Scientist: The target is a tetratricopeptide repeat protein from Chryseobacterium: MNNITKRLENIKKLQAKRWENEEENWDEISELLINELDEILLIESENTVALINLGAIYSDLGENEKAMYCLKQALNLGSEDKNLYINLAIVMVGLGMHAEEYHEYLEIAEDKEEDPLTFKAYFDPQSH

The starting binder is a nanobody, numbered sequentially along its chain: QWQLVESGGGLVQAGGSLRLSCTASGFTFSEMVMGWYRQTAGNEREWVAFILGEDFTSYADSVKGRFTISRDNAKNTVYLQMNSLKPEDTAVYYCAAKSLELDHLGHWGQGTPVTVSS

Colleague: Every structure and change in binding here is a prediction rather than a measurement.

Scientist: Is the binder weaker or stronger with S58->E, in CDR2?

Colleague: Stronger, as predicted. Serine has no lasting contact with the target, whereas glutamate forms a salt bridge with target K82 and rests against I86. That pairing seems to outweigh the like charge of target E114 nearby. This mutant becomes the baseline.

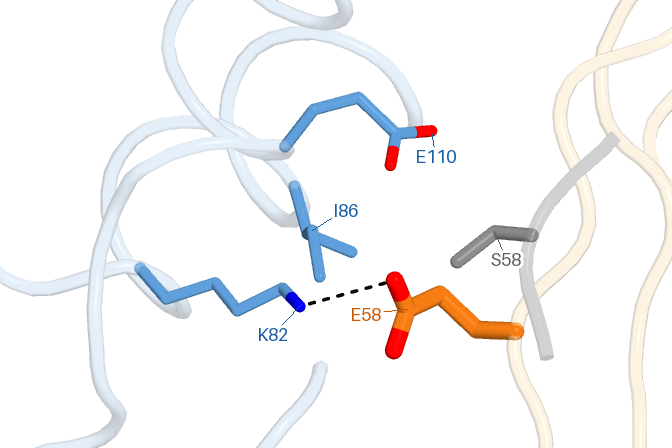
S58->E, with the old side chain gray, the new one orange, and target K82, I86 and E110 blue. Here and below, any dashes link polar atoms that lie close in one sampled model; a bond that most other predictions lack is treated as absent in the text.

Scientist: With E31->M in CDR1 and L52->Y in CDR2, is binding tightened or loosened?

Colleague: Greatly loosened, by the look of the prediction. Methionine gives up glutamate's hydrogen bond to target Y102 and its contact with H98. Tyrosine keeps leucine's contacts with target Y102 and L106 and reaches F123, but loses A89 and I90, perhaps because the ring fits poorly there. Either substitution could be responsible.

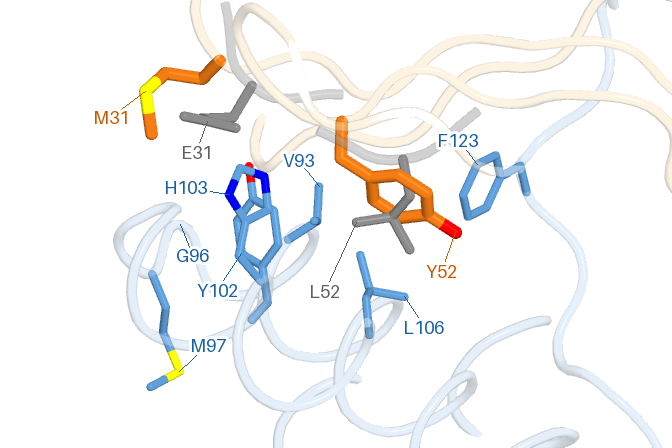
E31->M and L52->Y, with target G96, Y102, L106 and F123.

Scientist: Does V33->D, in CDR1, leave binding increased, decreased or unchanged?

Colleague: Sharply decreased, in the model. Valine sits against target V93 and F123, and with aspartate the binder cannot be placed reliably. Burying a charge against those hydrophobic side chains is probably too costly.

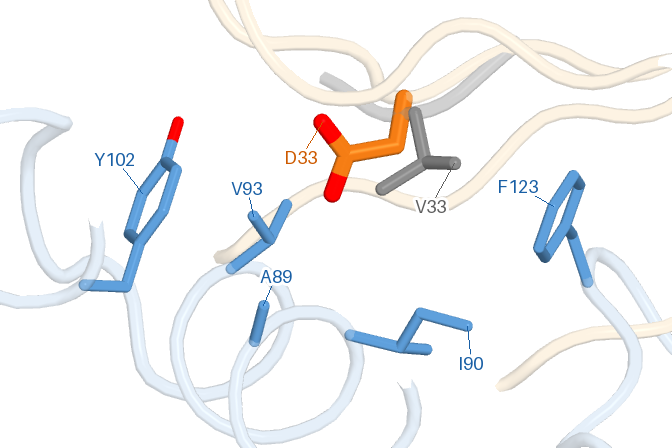
V33->D laid onto the baseline's pose, near target I90, V93 and F123.

Scientist: What's the likely effect of K98->F with G106->K, both in CDR3?

Colleague: A large predicted loss in binding. Binder K98 hydrogen-bonds to target S59 and N64 while lying against I90 and F123, and binder G106 only grazes target D124 to Q126. The mutant has no dependable pose. Phenylalanine cannot supply those hydrogen bonds, though crowding from the new lysine may also matter.

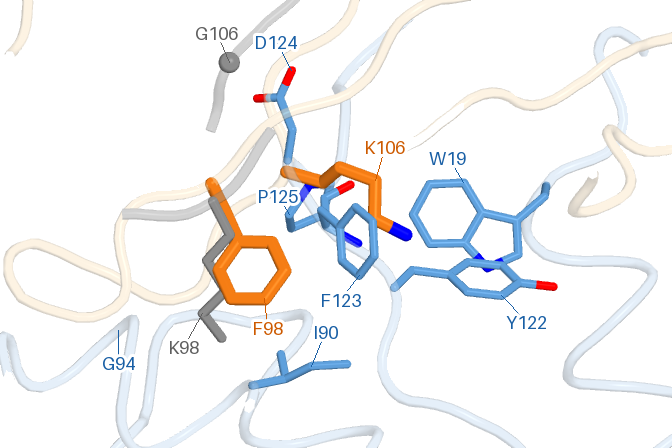
K98->F and G106->K laid onto the baseline's pose, with target I90, F123, D124 and P125.

Scientist: Does the mutant with V33->I and K98->L bind more tightly than the baseline?

Colleague: No, far less tightly, according to the prediction. Its placement is uncertain, so I can only reason from the old contacts. Leucine lacks the amine that bonds to target S59 and N64, and isoleucine adds bulk beside target V93 and F123. This pair doesn't separate the two effects.

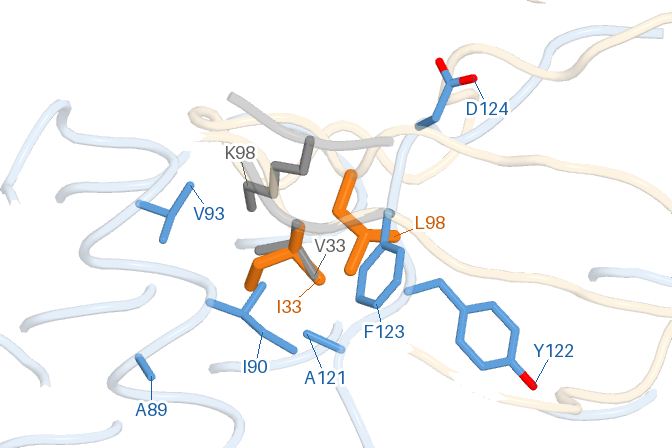
V33->I and K98->L laid onto the baseline's pose, with target I90, V93 and F123.

Scientist: Weaker or stronger with E58->S, plus S99->T in CDR3?

Colleague: Much weaker, as computed. Returning to serine removes the salt bridge to target K82 and most of the contact with I86. Binder position 99 loses only a faint touch on target V93. Given the first mutant, the missing glutamate probably contributes, but threonine may add to the damage.

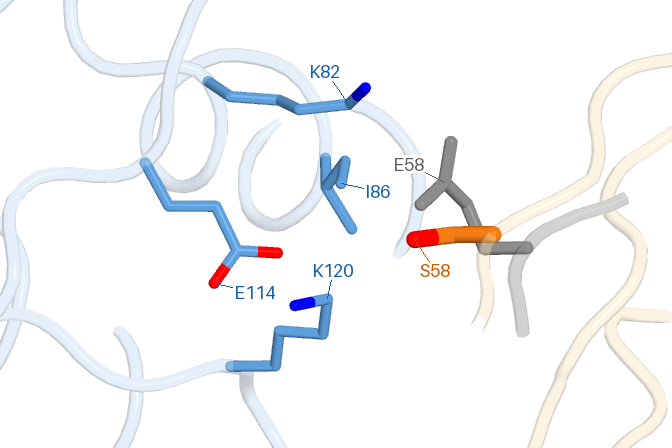
E58->S, with target K82, I86, E114 and K120.

Scientist: Does E31->W alone tighten or loosen binding?

Colleague: It loosens it considerably, judging by the model. Tryptophan leans on target A99, replacing glutamate's contact with H98 and hydrogen bond to Y102. Binder F56 also comes away from target I86. A large ring appears to be a poor trade for that polar interaction.

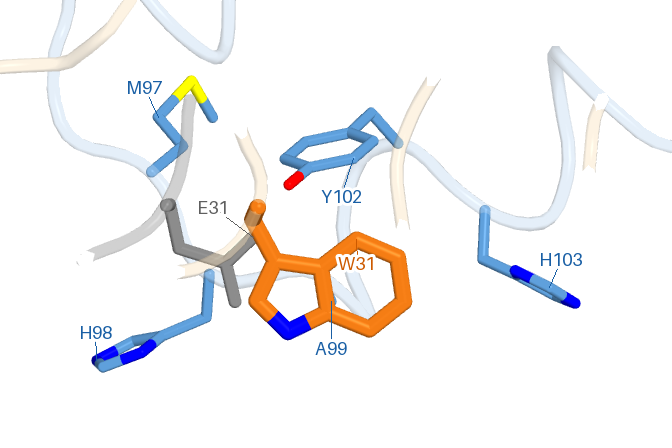
E31->W, with target H98, A99 and Y102.

Scientist: How would you classify binding with E31->Y, plus A97->D in CDR3?

Colleague: Heavily decreased in the prediction, with no trustworthy pose. The glutamate that meets target H98 and Y102 is gone again. Binder A97 makes a backbone-to-backbone hydrogen bond with target D124, so aspartate might disturb that geometry or repel the acidic side chain. Neither can be singled out.

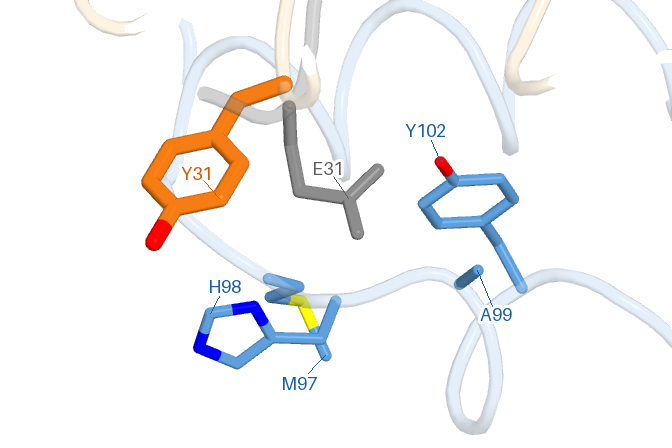
E31->Y laid onto the baseline's pose, with target H98, A99 and Y102.

Scientist: What's the likely effect of E31->H, together with F50->I in CDR2?

Colleague: A loss in binding is expected. Histidine only brushes target V93 and H98, without the hydrogen bond to Y102. Binder F50 spans target I86, K120 and F123, while the smaller isoleucine retains just F123. Binder L52 also loses target Y102, and a new contact between binder E58 and target K82 apparently cannot compensate.

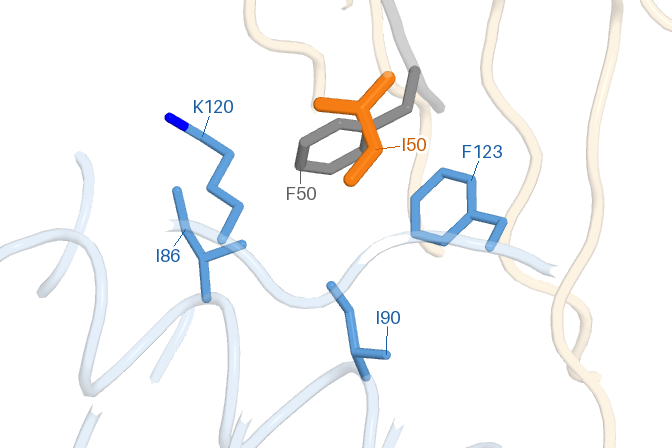
F50->I, with target I86, I90, K120 and F123.

Scientist: Does the F50->D mutant bind more tightly than the baseline?

Colleague: No, it is predicted to bind far less tightly, and no convincing complex emerges. A short, charged side chain presumably cannot cover target I86 and F123 as the ring does, even with K120 nearby as a possible partner. The baseline still carries only S58->E.

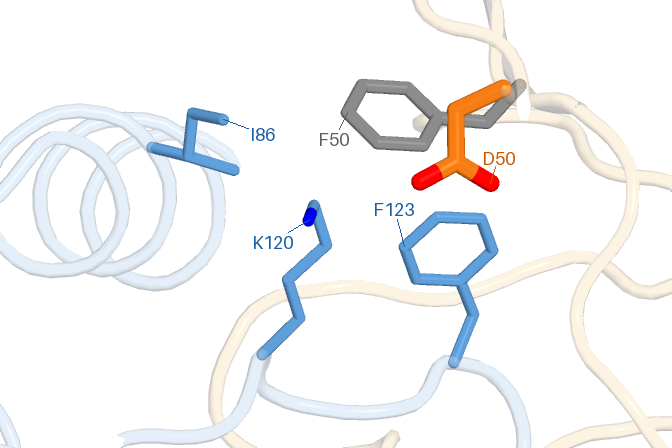
F50->D laid onto the baseline's pose, with target I86, K120 and F123.

Scientist: Weaker or stronger with L52->I, plus H104->R in CDR3?

Colleague: Stronger, in the model, and both join the baseline. Isoleucine keeps target A89, I90 and L106 but lets go of Y102. Arginine loses histidine's contact with target L61 and finds no stable partner in this structure. Elsewhere, binder E31 gains a hydrogen bond to the backbone of target A99, while binder Y37 loses target Y122. These contacts don't clearly explain the gain.

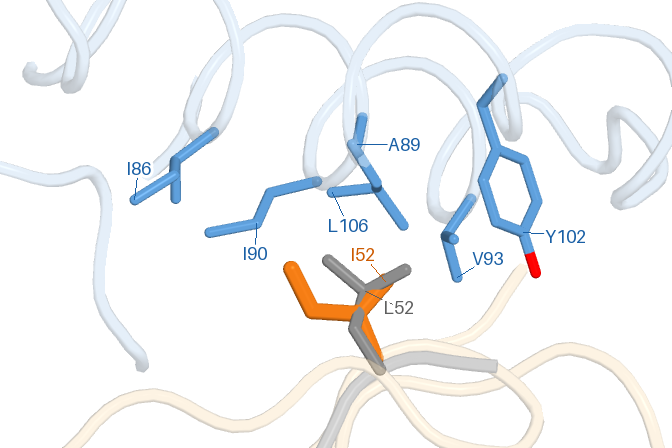
L52->I, with target A89, I90, Y102 and L106.

Scientist: With L100->S and L105->G, both in CDR3, is binding tightened or loosened?

Colleague: Tightened, going by the prediction, so both are kept. Serine skims target V93 to G96, where leucine rests on G96. Glycine, like the leucine it replaces, hardly meets the target around D124. Binder Y37 gains a hydrogen bond to the backbone of target F123. Shedding bulk may let the loop settle better, though neither substitution is tested alone.

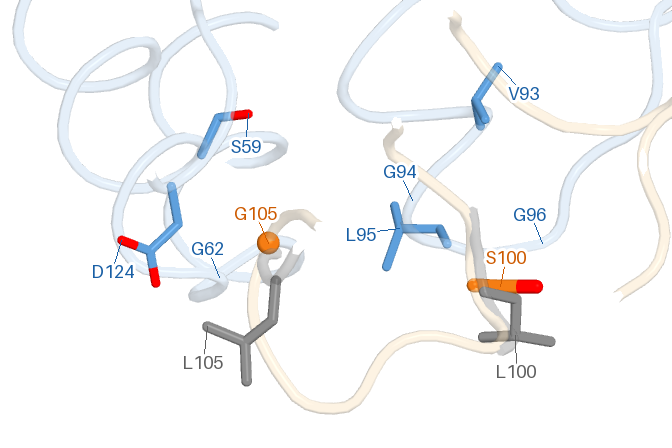
L100->S and L105->G, with target S59, G62, V93, G96 and D124.

Scientist: Is binding increased, decreased or unchanged by S100->Y?

Colleague: Essentially unchanged, as computed. Tyrosine lies against target L95 and G96, and binder N43 picks up target N21, but binder Y37 loses target W19. The extra contact brings no evident net benefit, so serine stays.

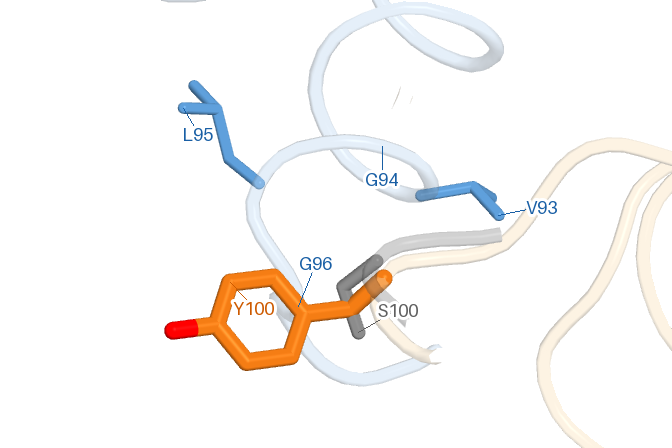
S100->Y, with target V93, G94, L95 and G96.

Scientist: What's the likely effect of K98->G with G105->F?

Colleague: Likely a loss, the model says. Glycine removes lysine's hydrogen bonds to target S59 and N64 and most of its hydrophobic contact. Phenylalanine reaches target H128, but a salt bridge that binder R104 makes with target D124 in the current baseline disappears. Either substitution could account for the decline.

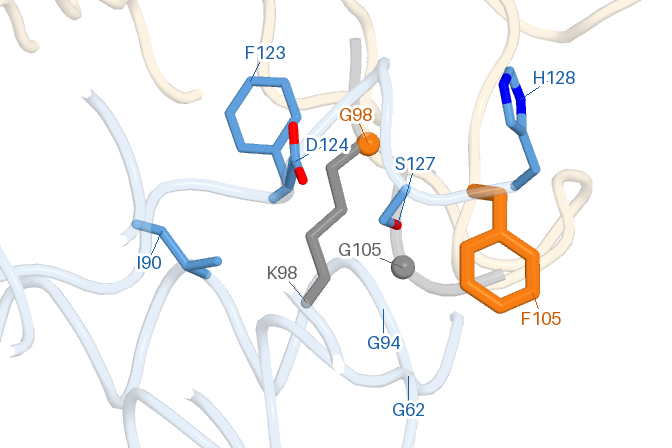
K98->G and G105->F, with target I90, F123, D124 and H128.

Scientist: With M32->A in CDR1 and H107->Q in CDR3, does the mutant bind more tightly than the baseline?

Colleague: Yes, more tightly by prediction, and it becomes the baseline. Binder position 32 only grazes target V93 either way, and glutamine drops histidine's slight contact with target S127. Binder I52 gains target Y102, but binder V33 loses target I90, and binder E44 approaches the like-charged target E20. The contacts offer no clear reason, so the benefit may be indirect.

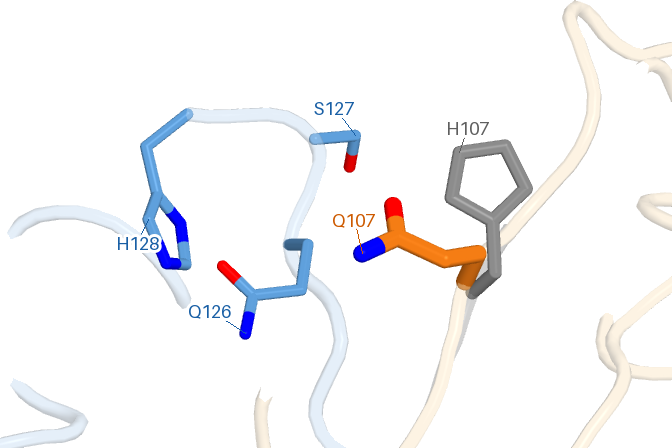
H107->Q, with target Q126, S127 and H128.

Scientist: Weaker or stronger with D103->Q and G106->P, both in CDR3?

Colleague: Weaker, as modelled. Glutamine hydrogen-bonds to target N64 and the backbone of G94, where aspartate has no regular partner. However, binder E58 loses a salt bridge it now makes with target K120, and binder Y37 loses target W19. Proline brushes target S127 rather than D124 and may restrict a backbone that needs glycine's freedom. New hydrogen bonds can come with losses elsewhere.

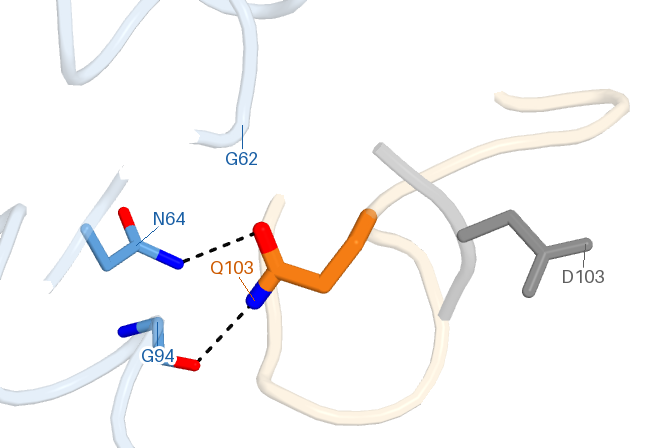
D103->Q, with target G62, N64 and G94.

Scientist: With K98->Q and G106->N, is binding tightened or loosened?

Colleague: Loosened, by the look of the model. Glutamine contacts target G94 and F123 but, although polar, doesn't reproduce lysine's hydrogen bonds to S59 and N64. Asparagine scarcely reaches target S127 and H128, and binder Y37 loses its packing against target F123. Lysine's length and charge may both matter, though replacing glycine confounds the comparison.

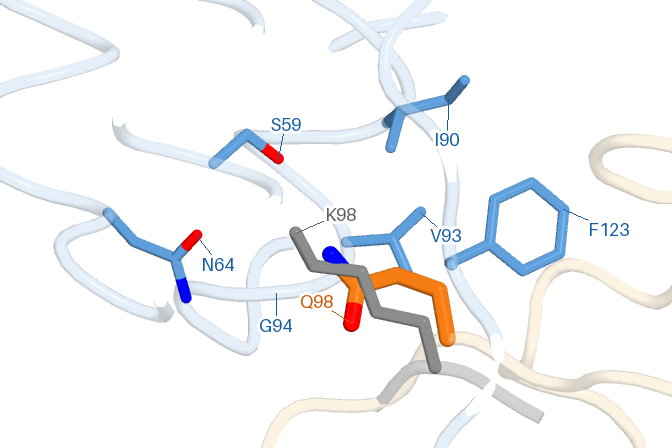
K98->Q, with target S59, N64, G94 and F123.

Scientist: How would you classify the effect of V33->I with S100->A?

Colleague: Predicted binding is about unchanged, and the baseline stands. Isoleucine keeps target V93 and F123 and adds I90, while alanine skims target V93 to G96 just as serine does. Isoleucine thus looks tolerated, which points to K98->L as the likelier problem in the earlier pairing.

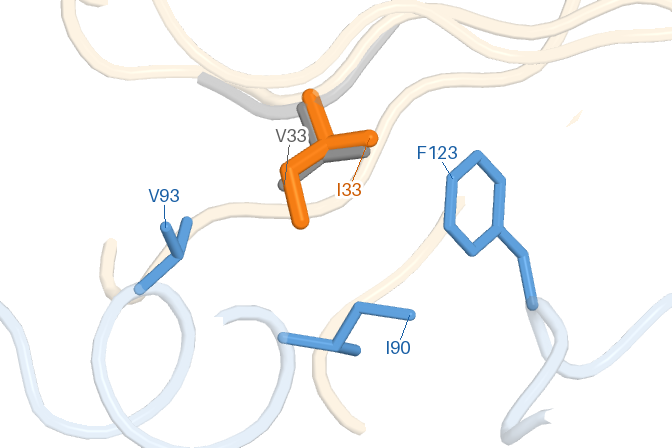
V33->I, with target I90, V93 and F123.

Scientist: Which design ranks highest overall?

Colleague: The one with M32->A, L52->I, S58->E, L100->S, H104->R, L105->G and H107->Q. It has a confidently modelled interface and is predicted to bind far better than the start: QWQLVESGGGLVQAGGSLRLSCTASGFTFSEAVMGWYRQTAGNEREWVAFIIGEDFTEYADSVKGRFTISRDNAKNTVYLQMNSLKPEDTAVYYCAAKSSELDRGGQWGQGTPVTVSS

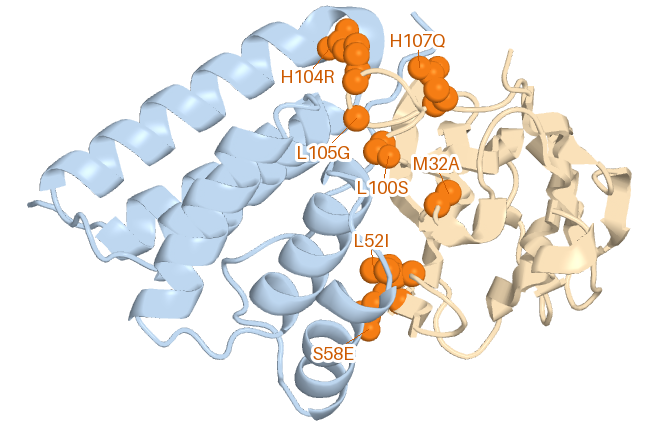
The whole final complex, with the target pale blue, the binder pale orange, and side chains that differ from the start as orange spheres.

Scientist: So what does this target want from a binder?

Colleague: The predictions favor a hydrophobic center. That means a branched aliphatic side chain at binder position 33 against target V93 and F123, an aromatic ring at 50 over target I86, I90 and K120, and an aliphatic one at 52 against target A89, I90, Y102 and L106. Binder F56 extends that patch, while framework residues Y37, R45, W47 and W108 together cover target W19, Y122, F123 and P125.

Around it, they favor well-placed charged side chains: binder E58 paired with target K82 and K120, binder K98 hydrogen-bonded to target S59 and N64, and binder E31 beside target H98. Binder R104 also pairs with target D124, though neither its contribution nor that of K98 is isolated. Small residues suffice at binder positions 32, 100 and 105.

They disfavor aspartate at binder positions 33 and 50, and trading E31 for a bulky side chain. Every mutant replacing binder K98 or G106 also fares worse, always alongside another substitution, so both are best kept.